# A nanobody at the strand and helices of a metalloprotease

The target is a metalloprotease, or possibly one domain of it: MGVRVRTAVTPNGWWGAYDHRRRLITLRPGLGPIQLKCTLMHELGHAHYGHTGVTGKQEALANRWAAYRLIDFEDMLEVASVEQSSTGVAAALEVMPDVLETYLQLLTRAQLGALRSAALSRVA

The starting nanobody is: DVQLVESGGGLVQPGGSLRLSCAASGRVSSRTTFGWFRQAPGKAREFVVAILIGGAINDAVSLEGRFTISRDNAKNTVYLQINSLRPEDTAVYYCASTRQLDVEPLIREGGWDYWGQGTLVTVSS

Predicted starting complex, target first:
Amino acid sequence: MGVRVRTAVTPNGWWGAYDHRRRLITLRPGLGPIQLKCTLMHELGHAHYGHTGVTGKQEALANRWAAYRLIDFEDMLEVASVEQSSTGVAAALEVMPDVLETYLQLLTRAQLGALRSAALSRVA
Amino acid sequence: DVQLVESGGGLVQPGGSLRLSCAASGRVSSRTTFGWFRQAPGKAREFVVAILIGGAINDAVSLEGRFTISRDNAKNTVYLQINSLRPEDTAVYYCASTRQLDVEPLIREGGWDYWGQGTLVTVSS
Repeated sequence: MGVRVRTAVTPNGWWGAYDHRRRLITLRPGLGPIQLKCTLMHELGHAHYGHTGVTGKQEALANRWAAYRLIDFEDMLEVASVEQSSTGVAAALEVMPDVLETYLQLLTRAQLGALRSAALSRVA
Repeated sequence: DVQLVESGGGLVQPGGSLRLSCAASGRVSSRTTFGWFRQAPGKAREFVVAILIGGAINDAVSLEGRFTISRDNAKNTVYLQINSLRPEDTAVYYCASTRQLDVEPLIREGGWDYWGQGTLVTVSS
């Protein structure tokens, strides 16, 4: 991918920023491990698509790209069989809650059915 | 646990290029961060470059971009391409891995969990 990453002050205090001209991701100092992981993958999403601006569409594409790479479906199944709440699931998957929300919106009906079955087997 | 085995070291002339390999095995995943360090005779082990989750790269500015890391997930192998070799690049080169994602600790030895045995690169006139 050829994308470099640095820790430094970001524009407007943003958690991360991507400069396509330089192929450079800048991450704000002091992010927690989960915040850093999710922010890094989001900015890598901008790099993947070659984004040079900031639009709602570009942000949505970067979020979608990151969610698929941050969450493995087999891990999701395992966690769903143990955790009852979305907050608990996000914590167990070590992702920000909005990443989990994005991921769930992208699943097929078959995958959602498998998750429902995993959750019911825990209770039964 | 992770096992790392470096190869590709050898004798090379100034201005030449060399590609080192690091074969990784054990509990390795796409989330594993890999890096390269080097240790010249009589000196401390020095950070060279790291490749993080998603392929993001953190490299030592002092090395002027002459060192390029890449990884092949299918082969669980990490590479170090060294270009424009100089006599001061003579060192034992070590591959390392960690699941730690924080960028700042990666420049220090203590930021890494597993190490290879090293491969010697000698640059001679």

The site combines a target strand, V3 to T7, with helical residues L36, K37, L40, M41, L44, R69 and L70. At the start, the binder's CDR2 loop pairs with that strand through the backbone of I57, and its D59 forms a salt bridge with target R4. Binder I53 rests on M41, A56 on V5, L40 and L44, and CDR3's L101 on K37.

Numbering is sequential along each chain, not an antibody scheme. All structures and outcomes here come from computational prediction, not from experiments. Mutations are always in the binder, and each mutant is compared with the working design, the best so far.

## The three binding loops

What happens with R31->S/G55->S, in CDR1 and CDR2? Predicted affinity rises, and this becomes the working design. R31 only grazes target L70, D72 and D75, and S31 has no lasting contact. Position 55 brushes target V3 before and after. Shedding a long, flexible arginine that does little may help, but neither mutation is tested alone.

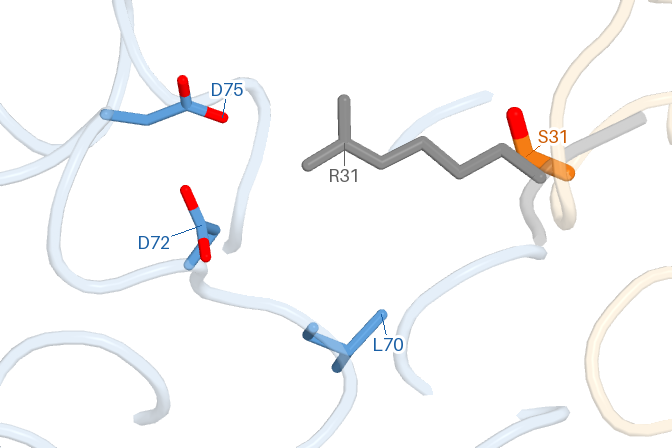
R31->S near target L70, D72 and D75, with the old side chain gray, the new one orange and target residues blue. Throughout, dashed lines are the polar contacts of just the one model drawn; some don't hold up in repeat predictions, and the text doesn't count them.

How does S55->A/D102->S fare, reaching into CDR3? The mutant is a far poorer predicted binder. S55 and D102 only skim target V3 and L36, respectively, yet without them the model cannot place the nanobody reliably. Such light contacts do not explain the loss, and either mutation could be responsible.

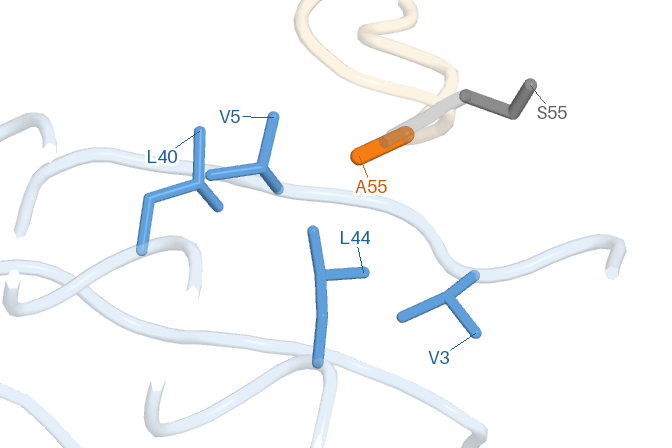
S55->A laid onto the earlier pose, with target V3, V5, L40 and L44.

## CDR2 along the target strand

What does N58->H do? The modelled interface improves, and the mutation is kept. Asparagine scarcely reaches target V5, whereas histidine hydrogen-bonds to its backbone. Binder L52 and V103 lose their packing against V5, so satisfying a polar group on the strand's edge seems worth more than those contacts.

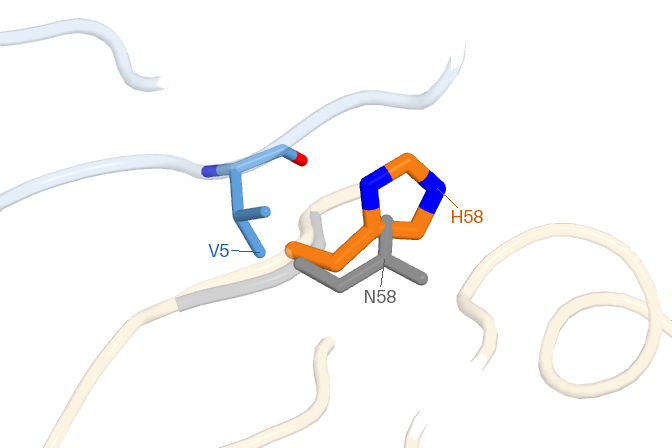
N58->H beside target V5.

Is there room for S55->H? It is predicted to be harmless, but brings no gain, so serine stays. Both residues only brush target V3, suggesting that the larger ring finds little to hold.

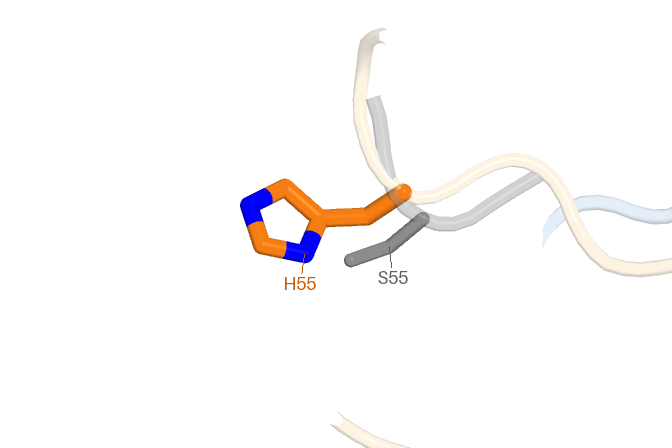
S55->H, with no target residue close enough to draw.

What about H58->M? Predicted affinity falls sharply. Methionine cannot donate a side-chain hydrogen bond, and the link to target V5's backbone shrinks to a glancing touch. CDR3 also shifts: L101 gains target P33, while D102 loses L36 and V103 loses R6. Together with the asparagine result, this suggests that position 58 needs a polar group with suitable reach.

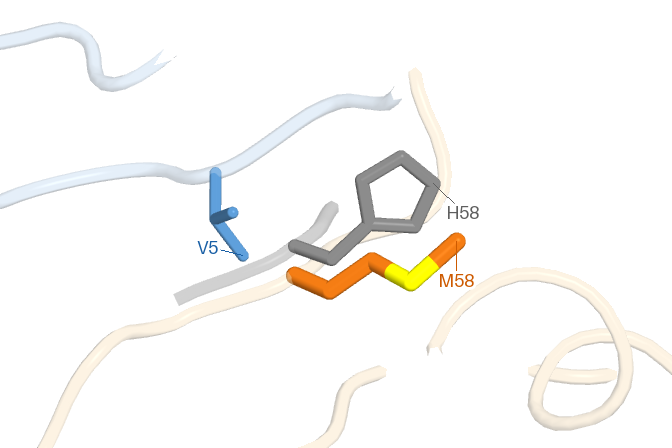
H58->M beside target V5.

Where does G54->E/I57->T lead? The predicted effect is negative, and the pair is set aside. G54 lies lightly against target L44, while E54 leans on M41. T57 preserves the backbone pairing with V3 and V5 and adds a hydrogen bond to V3's backbone. These gains do not explain the decline, though putting a charge against a hydrophobic surface may carry a cost.

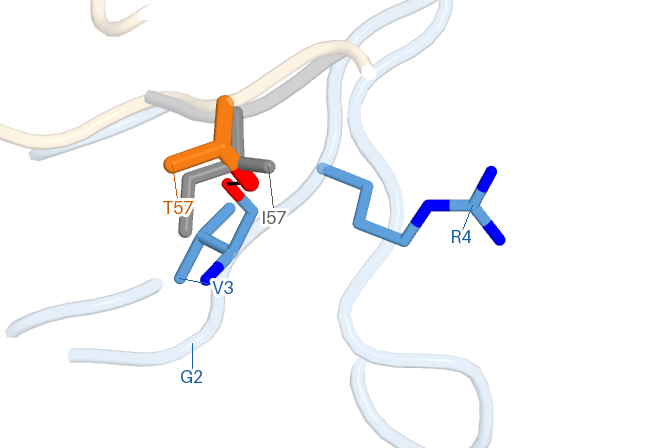
I57->T alongside target G2, V3 and R4.

## The helix face and the strand beside it

Does L101->I matter in CDR3? Predicted affinity holds steady, and leucine remains. Both isomers lie against target L36 and K37, whose long side chain offers a hydrocarbon surface. This patch appears indifferent to where the side chain branches.

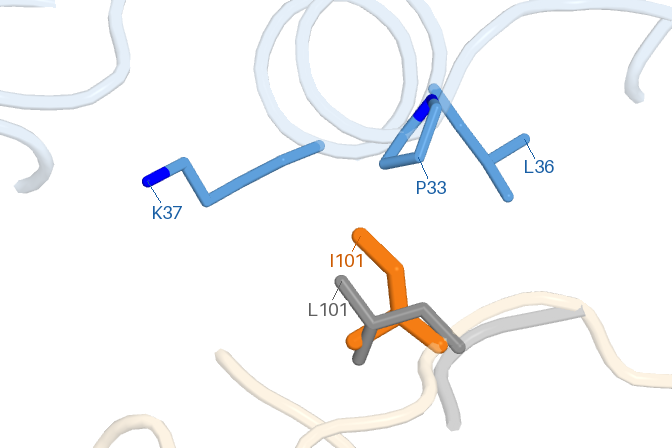
L101->I with target P33, L36 and K37.

What comes of I53->Y in CDR2? The modelled interface deteriorates severely. Isoleucine nestles against target L40 and M41, but with tyrosine no dependable binding arrangement emerges. A rigid, hydroxyl-tipped ring is probably too bulky for this hydrophobic spot.

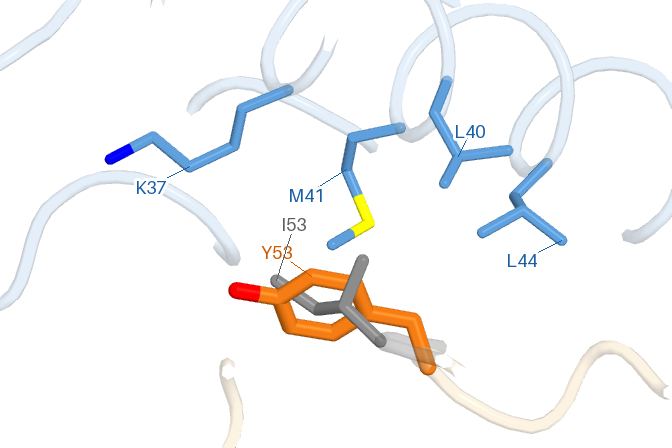
I53->Y laid onto the earlier pose, with target K37, L40, M41 and L44.

How about I57->L/D59->E? The mutant is about as good a predicted binder, so the working design stands. L57 keeps the backbone bonds to target V3 and V5 and adds packing against G2 and R4. D59 by now only grazes R4, as does E59. Strand pairing uses main-chain atoms, which may explain the tolerance at 57.

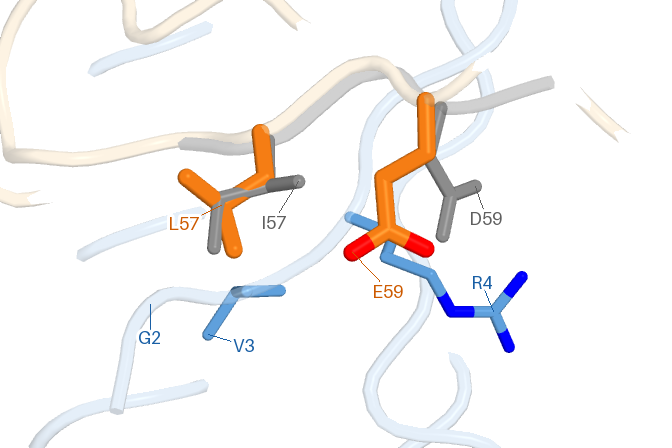
I57->L/D59->E alongside target G2, V3 and R4.

What follows from S55->T? It is predicted to be very harmful. Serine makes only a faint contact with target V3, yet one extra methyl group leaves the binder's placement uncertain. Since the larger histidine is tolerated, size alone is an unlikely cause. Threonine's branch next to the backbone may strain this part of the loop.

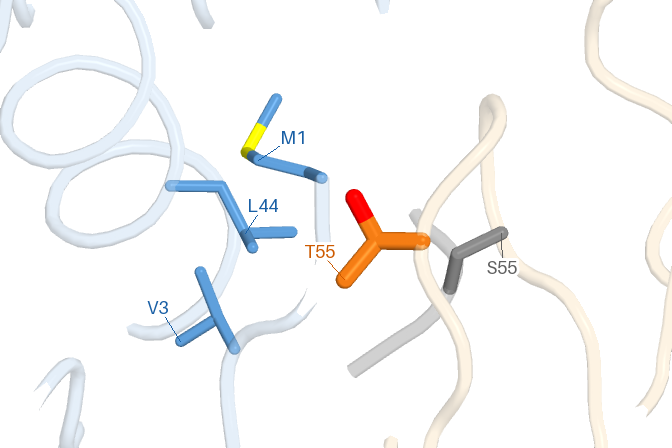
S55->T near target M1, V3 and L44.

And what of I53->L? Predicted affinity goes up, and leucine joins the working design. It keeps isoleucine's contacts with target L40 and M41 and also reaches L44. Nearby, binder S55 settles against L44 and A56 against L40. Moving the branch outward, without tyrosine's bulk, apparently seats the loop more snugly on the helix.

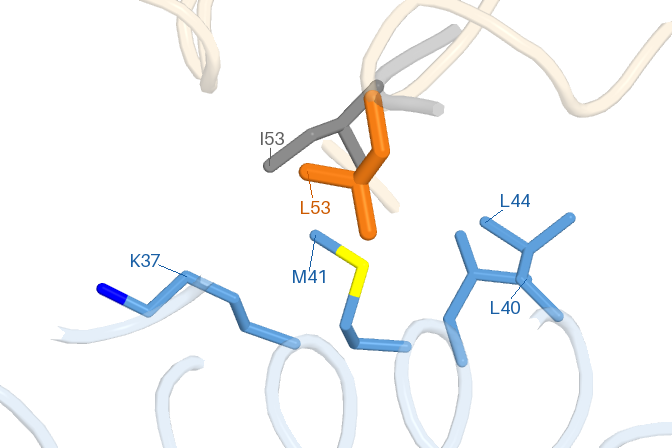
I53->L with target K37, L40, M41 and L44.

## CDR2 and its neighbouring loops

What does S31->M/S55->H bring? Predicted affinity drops steeply. In the working design, S31 skims target K37 and S55 rests on L44; the mutant has no trustworthy docked position. Histidine was tolerated earlier, but position 55 now sits closer to the helix and may be more crowded. M31 could also be responsible.

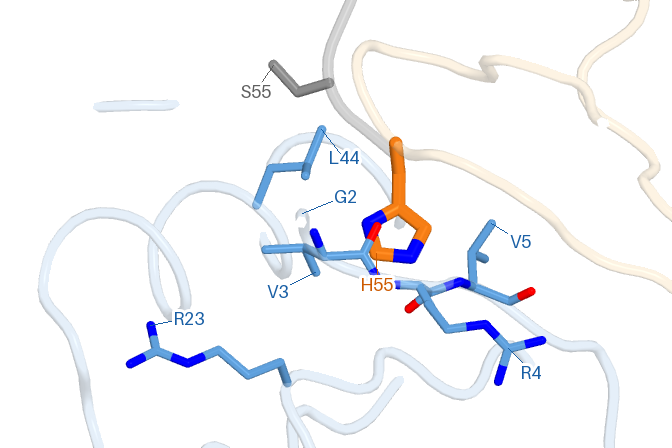
S55->H laid onto the earlier pose, with target G2, V3, R4, V5, R23 and L44.

What happens with S31->M/G54->E/S55->H/I57->T? This mutant is a better predicted binder, and all four mutations carry forward. M31 trades serine's faint touch on target K37 for packing against L70. H55 keeps L44 and adds M1. T57 gives up isoleucine's packing against V3 for a hydrogen bond to its backbone, while retaining the strand pairing. Position 54 has no steady contact before or after. Binder A56 loses L40, and binder R99 loses its salt bridge to target E94.

Each half of this set lowered predicted affinity earlier, although G54->E/I57->T was tried before L53 arrived. The mutations seem to depend on their surroundings, perhaps through a shift of the loop, and none can take the credit alone.

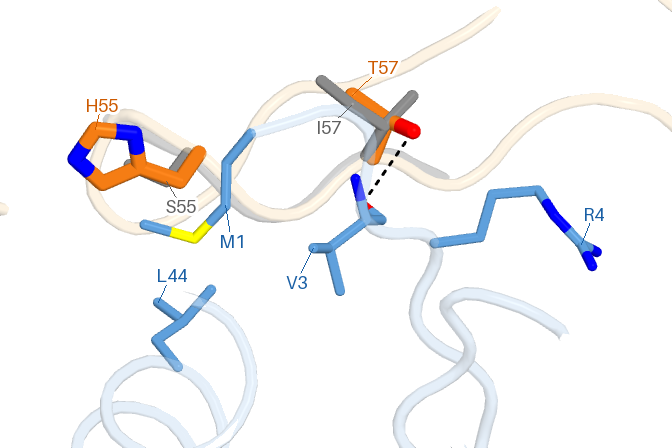
I57->T and S55->H with target M1, V3, R4 and L44.

How does the interface respond to L53->P/D102->S? The predicted effect is strongly negative. Leucine's spread across target L40, M41 and L44 dwindles to proline's graze of L44, and S102 loosens aspartate's contact with L36. Binder M31 moves from L70 to K37 and M41, E54 meets L44, L52 loses L40, and A56 loses V5. Proline's short ring and constrained backbone plausibly unseat CDR2, but D102->S appears in another heavy loss and may contribute.

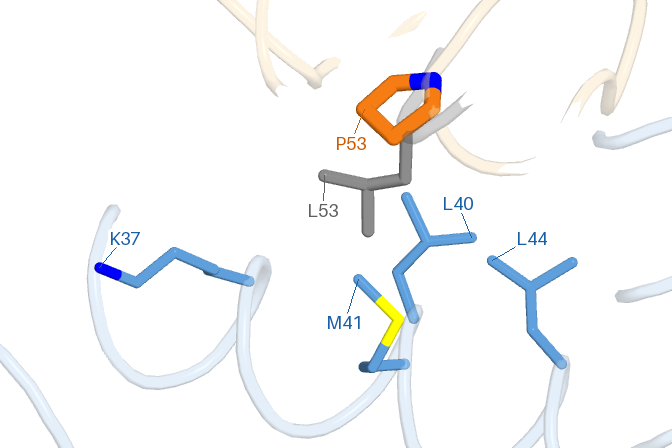
L53->P with target K37, L40, M41 and L44.

What is the result of L53->I/A56->M? The modelled interface deteriorates badly. L53 covers target L40, M41 and L44, and A56 sits against V5, but the mutant yields no convincing complex. Isoleucine was workable in earlier designs, so methionine crowding the space between strand and helix is the likelier cause, though it is never tested alone.

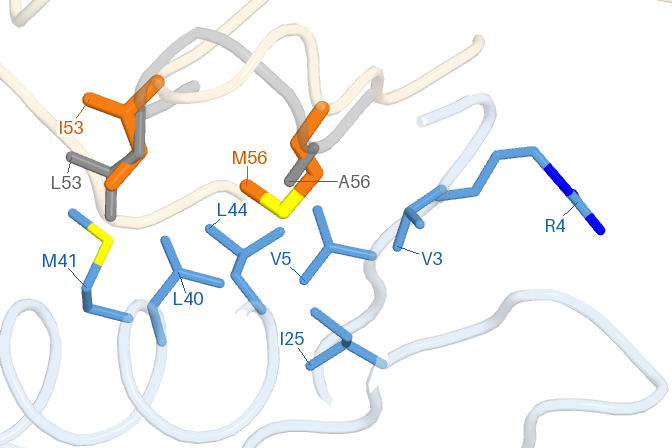
A56->M and L53->I laid onto the earlier pose, with target V3, R4, V5, I25, L40, M41 and L44.

## What this target wants

The best design carries R31->M/G54->E/G55->H/I57->T together with I53->L/N58->H. It is a far better predicted binder than the start, with a confidently modelled interface: DVQLVESGGGLVQPGGSLRLSCAASGRVSSMTTFGWFRQAPGKAREFVVAILLEHATHDAVSLEGRFTISRDNAKNTVYLQINSLRPEDTAVYYCASTRQLDVEPLIREGGWDYWGQGTLVTVSS

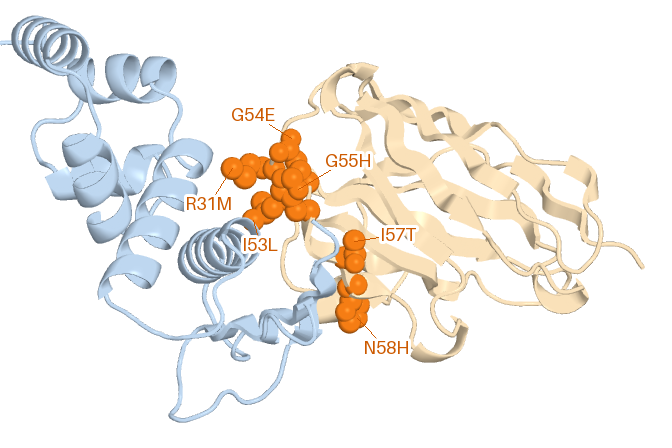
The final complex, with the target pale blue, the binder pale orange and side chains that differ from the start as orange spheres.

The predictions favor a CDR2 that holds strand and helix together. Along the strand, binder position 57 pairs its backbone with target V3 and V5, and histidine at 58 hydrogen-bonds to V5's backbone. Against the helix, leucine at 53 covers L40, M41 and L44, supported by binder L52 on L40, while the small A56 fits against V5.

At the margins, leucine or isoleucine at 101 suits target L36 and K37, with binder D102 also against L36. Binder M31 on L70 and H55 on M1 and L44 are favored when accompanied by E54 and T57.

The predictions argue against tyrosine at 53, threonine at 55 and methionine at 58. Proline at 53, alanine at 55, methionine at 56 and serine at 102 are also suspect, though each appears only alongside another mutation.